The target is a bacterial cysteine-rich CPCC domain-containing protein.

Target sequence: MGYTCLVCNYDGLFEQPYTNGIASDEICPCCGFQYGYDDFDKKNSTFEEWRNRWIEEGCKWYSRSRKVPDKWDANEQLNIFRKTE

Starting nanobody, numbered sequentially along the chain: QVQLVESGGGLAKPGGSLRLSCVATGTIFRIRPAGWYRQAPGKDRELVAEIVGRRRTYYADSVKGRFTISRDDAKNAVYLQMSDLKSEDTAVYYCNIDARLSFLRPGAHGDYWGQGTRVTVSS

The predicted pose of the binder on its target:
């Protein structure tokens, strides 16, 4: 069972990003965003800015110790952010 | 600029112990992922251990139960306690630290590597 990253939509986080307003301090193994450190007080724009930078850099899997999932596809993972048309 | 200084390598006998240290100098507010890699002669560099955030650790199967990674944020330091050393542990060990302060800084990728410390395990 995993939790979903608010930046890149990866669904394998160990903890919820926030519980009662308190950040988990987890680093997403996919995009590298760290909750409680990279999320500043403008959370929505901060998530979008990190996501855009991660996309510009080629959607590279961040973690060196957690293996990329089999058949992982960054474009499919990001589709949720495109459906609001 | 950040520089990493490894120490603690040397000669050990099988079954022995060594403690590697990696100290970062320069402006670092937080060590994020930190790890130890090793490269034996004629082989590719491999991840040995990684600590992510405050307490999440990873170990290569070949070292599980024998090596322990730890960190001291106040000293900007990362450690590798090596126990029950074997000849196949002989390698140059490299420290790696991701000390990125903020994604939003232009060009601020803090993926730093040390020069390496040699570990030799021989009877």
């Amino acid at each position: 069972m995993g939790y979903t990253c608010l930046v890149c939509n990866y669904d394998g986080l160990f903890e919820q990003p926030y519980t009662n307003g308190i950040a988990s301090d987890e680093i997403c193994p996919c995009c590298g965003f760290q909750y409680g450190y990279d999320d500043f007080d403008k959370k929505n724009s901060t998530f979008e800015e990190w996501r855009n930078r991660w996309i510009e850099e080629g959607c590279k899997w961040y973690s060196r110790s957690r293996k990329v999932p089999d058949k992982w596809d960054a474009n499919e993972q990001l589709n949720i952010f495109r459906k609001t048309e | 600029q950040v520089q990493l200084v490894e120490s603690g390598g040397g000669l050990a006998k099988p079954g022995g112990s060594l403690r590697l240290s990696c100290v970062a100098t320069g402006t670092i507010f937080r060590i994020r992922p930190a790890g130890w890699y090793r490269q034996a002669p004629g082989k590719d560099r491999e991840l040995v251990a990684e600590i992510v955030g405050r307490r999440r650790t990873y170990y290569a199967d070949s070292v599980k139960g024998r090596f322990t990674i730890s960190r001291d944020d106040a000293k900007n330091a990362v450690y590798l306690q090596m126990s029950d050393l074997k000849s196949e542990d002989t390698a140059v060990y490299y420290c790696n630290i991701d000390a990125r302060l903020s994604f939003l800084r232009p060009g601020a990728h803090g993926d730093y590597w040390g020069q390496g410390t040699r570990v030799t395990v021989s009877s």

Every structure and every change in binding described here comes from computation, not measurement.

## Variant 1: R100M and L104Y

In the binder's CDR3, Arg100 has no steady target contact, and Leu104 just grazes target Arg53. Here's my read on the prediction: probably no real difference in affinity. Met100 only brushes target Asp38 and Tyr104 finds no lasting partner, though binder Pro106 now meets target Phe40. The starting design remains the incumbent.

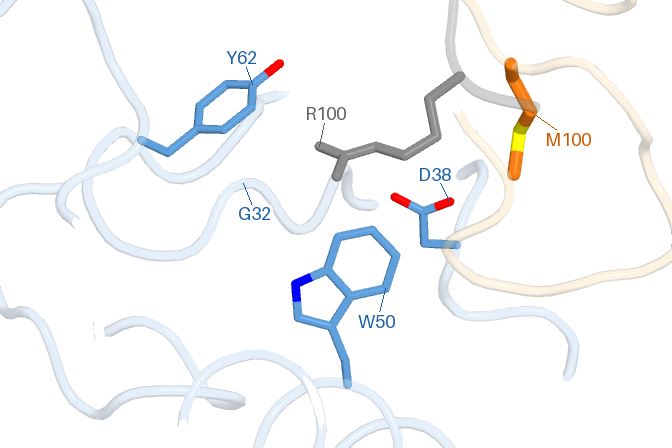
R100M near target Gly32, Asp38, Trp50 and Tyr62, with the old side chain gray, the new one orange and target residues blue. In every panel, a dashed line is a polar contact in that particular model; the text counts only contacts that most of the models share.

## Variant 2: R56W

Arg56 in CDR2 lies against target Phe14 and Glu26 and forms salt bridges with target Glu15 and Asp25. With R56W in place, predicted binding rises.

The binder shifts, and Trp56 rests against target Phe14, Ser65 and Arg66, hydrogen bonding to Ser65. Binder Arg54 picks up target Glu15 and the Ser24 backbone, while binder Arg30 moves its hydrogen bond from target Gln34 to Tyr37. The broad ring probably pays off because a neighbor takes over some of the charge pairing. This becomes the incumbent.

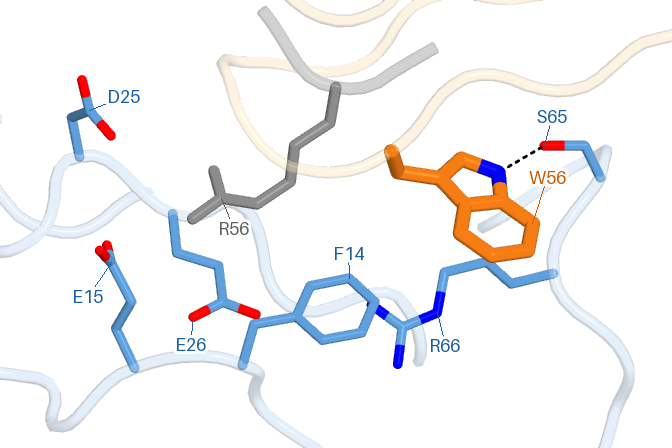
R56W among target Phe14, Glu15, Asp25, Glu26, Ser65 and Arg66.

## Variant 3: R32I and R100L

Arg32 in CDR1 touches target Ile27 and hydrogen bonds to the target's Gly32 backbone and Tyr62. In the incumbent's pose, binder Arg100 holds target Tyr37, and both arginines pair with target Asp38. Evaluated together, the substitutions hurt modelled binding.

Ile32 keeps only the Ile27 contact, Leu100 disengages, and binder Arg54 loses its salt bridge. Stripping out so many polar links is the likely cost, though neither substitution is tested alone. The incumbent stays.

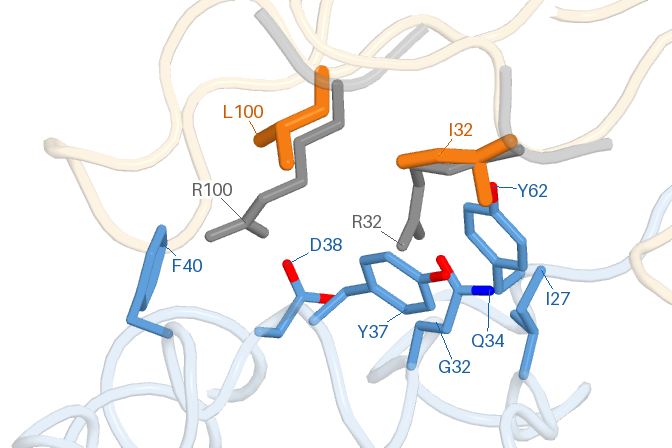
R32I and R100L with target Ile27, Gly32, Tyr37, Asp38 and Tyr62.

## Variant 4: D98Y

Asp98 in CDR3 hydrogen bonds to target Tyr62. So here's the deal with the D98Y variant: it is predicted to bind far worse.

Tyr98 presses against target Tyr62 and Arg64 and hydrogen bonds to the latter. However, the bonds to Tyr62 from binder positions 98 and 32 both vanish, as do binder Arg54's links to target Glu15 and Ser24. The bulky ring seems to disrupt a polar network worth more than the added packing, and it is dropped.

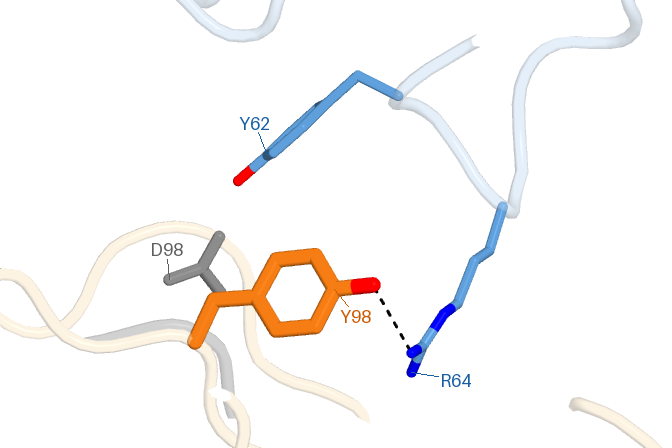
D98Y beside target Tyr62 and Arg64.

## Variant 5: D98A

The same Asp98, partner of target Tyr62, now becomes alanine. My read on the modelled D98A variant is a probable loss in affinity.

Ala98 merely skims target Arg64, and the binder repositions. Its Glu50, Arg100 and Phe103 gain contacts, but its Arg32 lets go of target Ile27, Gly32 and Asp38. Since larger and smaller replacements both fall short, the carboxylate's hydrogen bond likely matters. Asp98 stays.

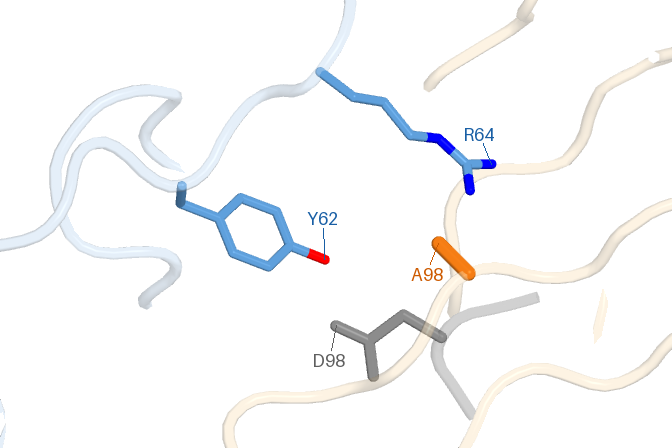
D98A beside target Tyr62 and Arg64.

## Variant 6: P33V and D111R

Pro33 in CDR1 sits against target Ile27 and Tyr62, while Asp111 in CDR3 forms a salt bridge with target Arg64. With both substitutions in place, computed binding rises.

Val33 retains only Tyr62, and Arg111 lies against Arg64 despite their like charges. Binder Arg55 gains links to target Ser24 and Asp25, while binder Arg54 loses Glu15 and Ser24 and binder Arg32 loses Ile27. These contacts don't readily explain the gain, and neither substitution can claim it alone. Both join the incumbent.

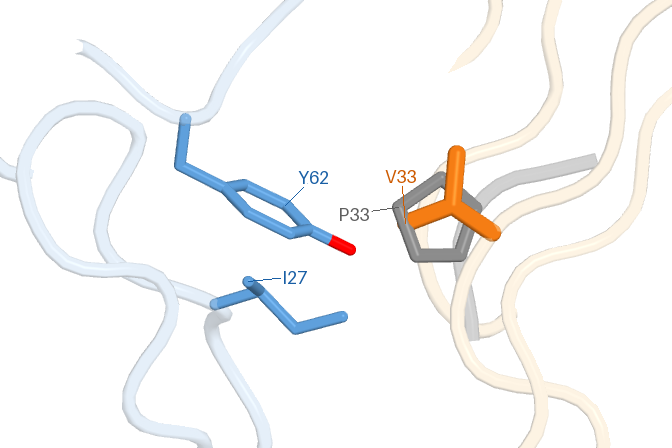
P33V next to target Ile27 and Tyr62.

## Variant 7: L104F

Leu104 in CDR3 makes glancing contact with target Phe40. On evaluation, L104F neither helps nor hurts predicted binding. Phe104 has no steady partner, suggesting a peripheral position, although binder His109 now reaches target Trp50. The incumbent is unchanged.

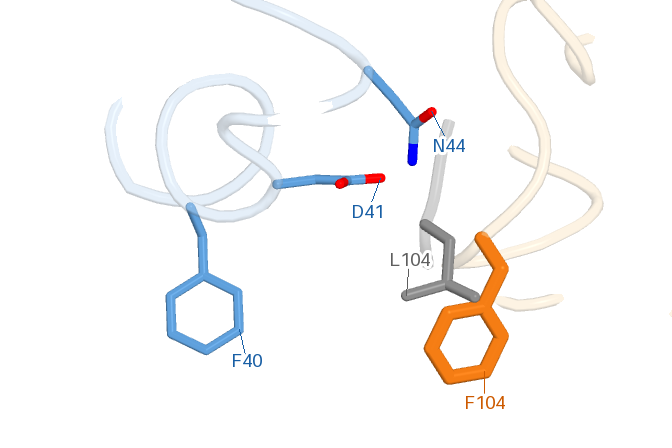
L104F near target Phe40, Asp41 and Asn44.

## Variant 8: G53S and G107P

Gly53 in CDR2 scarcely reaches target Ile27, and Gly107 in CDR3 only skims target Trp50 and Arg53. Here's the deal with this variant: it is expected to bind better.

Ser53 hydrogen bonds to the backbone of target Asp25, and Pro107 nestles against target Phe40 and Trp50. Binder Arg105 also engages, touching target Phe40, pairing with Asp41 and hydrogen bonding to Thr46. Proline may stiffen the loop while offering the aromatic rings a nonpolar surface, but its share can't be separated from serine's. Both are carried forward.

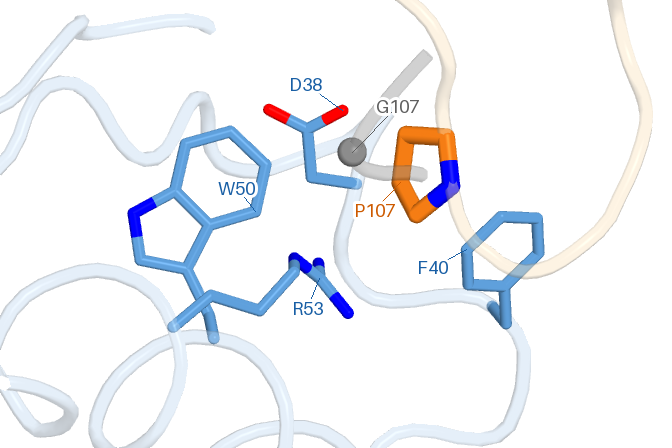
G107P among target Asp38, Phe40, Trp50 and Arg53.

## Variant 9: E50A and S53L

In CDR2, Glu50 touches and hydrogen bonds to target Ser65, while Ser53 bonds to the target's Asp25 backbone. My read on this prediction: probably a large loss in affinity. The binder can't be placed reliably, so its new contacts are unknown. Removing two hydrogen-bonding side chains is a plausible cause, and the incumbent stands.

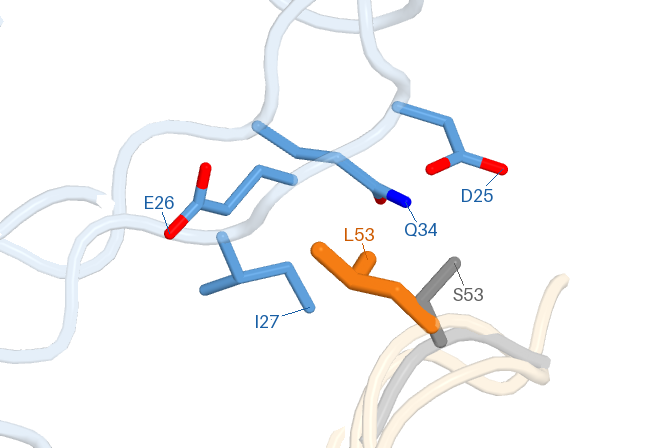
S53L laid onto the earlier design's pose, near target Asp25, Glu26, Ile27 and Gln34.

## Variant 10: E50T

Here binder Glu50, the partner of target Ser65, changes alone. With E50T in place, predicted binding falls sharply. Again no trustworthy pose emerges. Threonine can hydrogen bond, but it is shorter and uncharged, so glutamate's reach or charge is probably needed. Glu50 is kept.

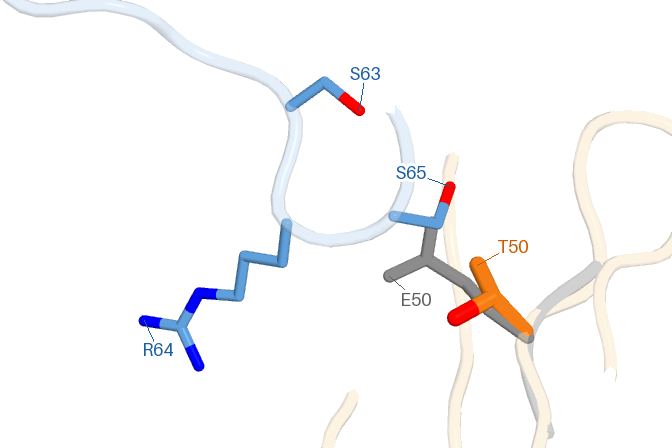
E50T laid onto the earlier design's pose, near target Ser63, Arg64 and Ser65.

## Variant 11: R32L and E50H

Binder Arg32 links to target Gly32, Asp38 and Tyr62, and binder Glu50 holds target Ser65. When evaluated, the pair badly hurts computed binding. The pose is too uncertain to read. Losing Glu50 could be enough to explain this, leaving the role of R32L unclear. Neither is adopted.

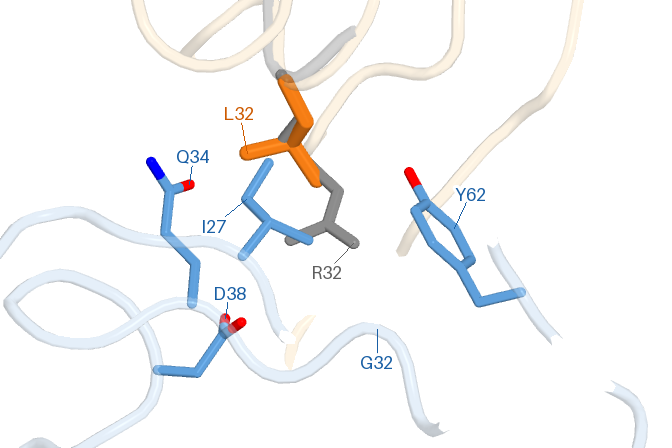
R32L laid onto the earlier design's pose, near target Ile27, Gly32, Asp38 and Tyr62.

## Variant 12: R30V and A34G

In CDR1, Arg30 leans on and hydrogen bonds to target Tyr37, while Ala34 has no stable contact. So here's the deal with this pair: the variant is predicted to bind about the same. Val30 still touches Tyr37, which may be all that's needed, and Gly34 remains unengaged. The incumbent stays.

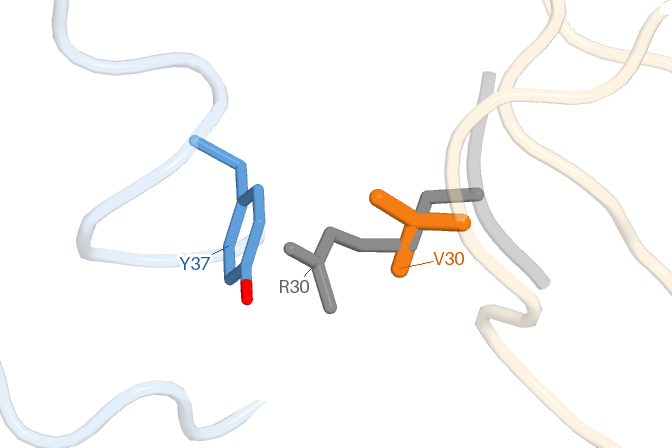
R30V beside target Tyr37.

## Variant 13: R100M and L104M

Binder Arg100 lies on target Tyr37, bonds to its backbone and pairs with target Asp38, while binder Leu104 grazes target Phe40. With both methionines in place, modelled binding stays level.

Met100 keeps only the Tyr37 packing, and Met104 still grazes Phe40. Binder Phe29, Phe103 and Pro107 gain contacts with target Tyr37, Phe40 and Asp38, respectively, perhaps offsetting the lost polar links. Neither substitution is retained.

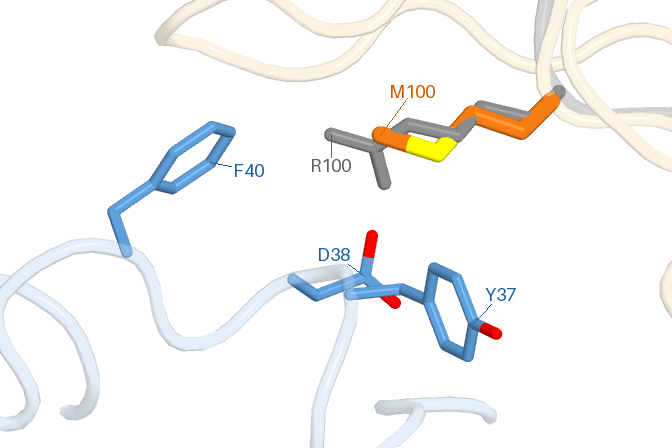
R100M near target Tyr37, Asp38 and Phe40.

## Variant 14: Y58W

Tyr58 in CDR2 rests on target Ser65. Here's my read on Y58W: probably no real difference in predicted affinity. Trp58 covers the same serine, and binder Leu47 gains contact with target Arg64. Either ring appears to serve, so the incumbent keeps tyrosine.

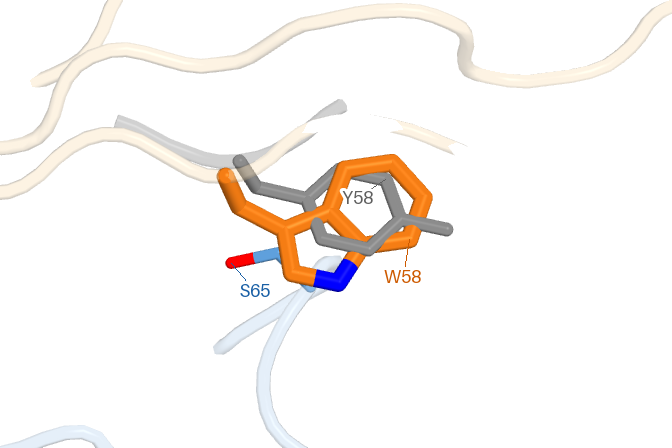
Y58W beside target Ser65.

## Variant 15: R30V

Binder Arg30, which both touches and hydrogen bonds to target Tyr37, now changes by itself. Evaluated alone, R30V neither helps nor hurts computed binding. Valine preserves the packing, so the hydrogen bond looks dispensable. The incumbent holds.

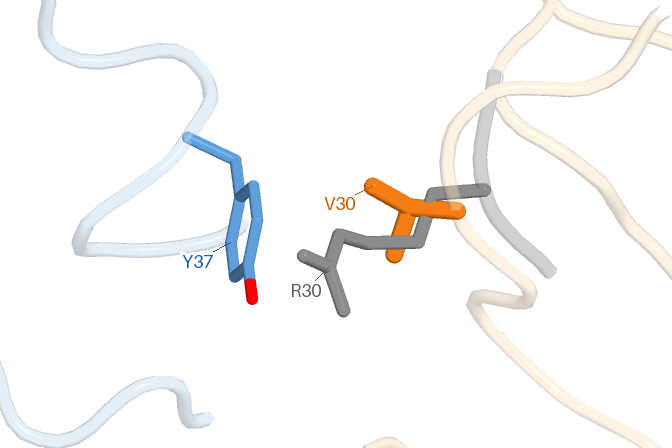
The single substitution R30V beside target Tyr37.

## Variant 16: F29L

Phe29 in CDR1 has no consistent target contact. The deal with F29L is that it's expected to bind about the same. Leu29 is equally unengaged, presumably leaving the interface undisturbed, and the incumbent remains.

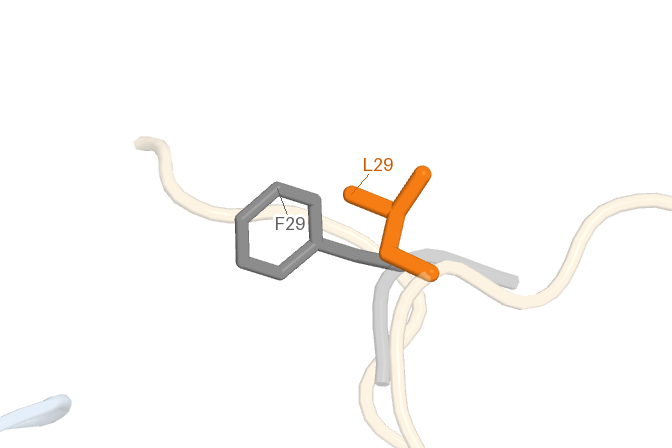
F29L, with no target residue close enough to draw.

## Variant 17: Y58T and P106W

Binder Tyr58 sits on target Ser65, and Pro106 in CDR3 lightly touches target Arg53. With Y58T and P106W in place, predicted binding falls.

Thr58 still meets Ser65, and Trp106 lies against Arg53. But binder Arg105 loses its salt bridge to target Asp41, binder Pro107 leaves target Phe40, and the binder's framework Tyr37 loses a hydrogen bond to target Arg64. A reshaped CDR3, the missing ring at position 58, or both could be responsible. The pair is discarded.

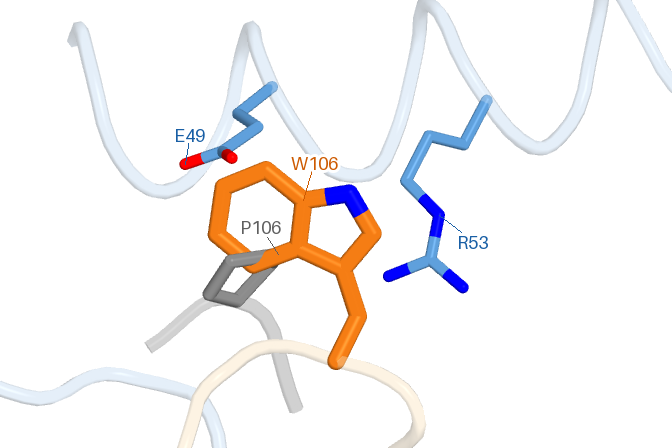
P106W near target Glu49 and Arg53.

## What this target wants

The best design is variant 8, which carries P33V, G53S, R56W, G107P and D111R. It has a confidently modelled interface and is predicted to bind far better than the start.

Final sequence: QVQLVESGGGLAKPGGSLRLSCVATGTIFRIRVAGWYRQAPGKDRELVAEIVSRRWTYYADSVKGRFTISRDDAKNAVYLQMSDLKSEDTAVYYCNIDARLSFLRPPAHGRYWGQGTRVTVSS

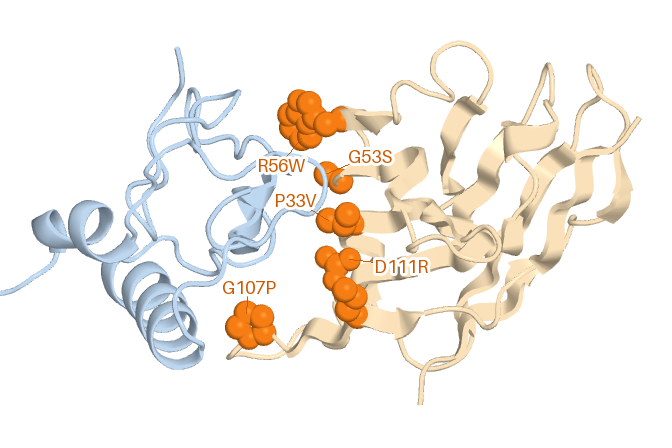
The final complex, with the target pale blue, the binder pale orange and side chains that differ from the start as orange spheres.

The predictions favor two acidic anchors on the binder: Glu50 for target Ser65 and Asp98 for target Tyr62. Binder Arg32, which ties together target Gly32, Asp38 and Tyr62, also looks worth keeping, though it is never changed alone.

Around that polar core, they favor tryptophan at binder position 56 against target Phe14, with a nearby arginine for target Glu15 and Asp25. A small hydrogen-bonding serine at binder position 53 and a proline at 107, facing target Phe40 and Trp50, are supported only as a pair. The same goes for binder Val33 and Arg111.

Binder positions 29, 30, 100 and 104 tolerate some hydrophobic replacements without predicted gain, and position 58 accepts tyrosine or tryptophan. The predictions argue against replacing either acidic anchor, making positions 32 and 100 both hydrophobic, or combining a small residue at 58 with a bulky one at 106.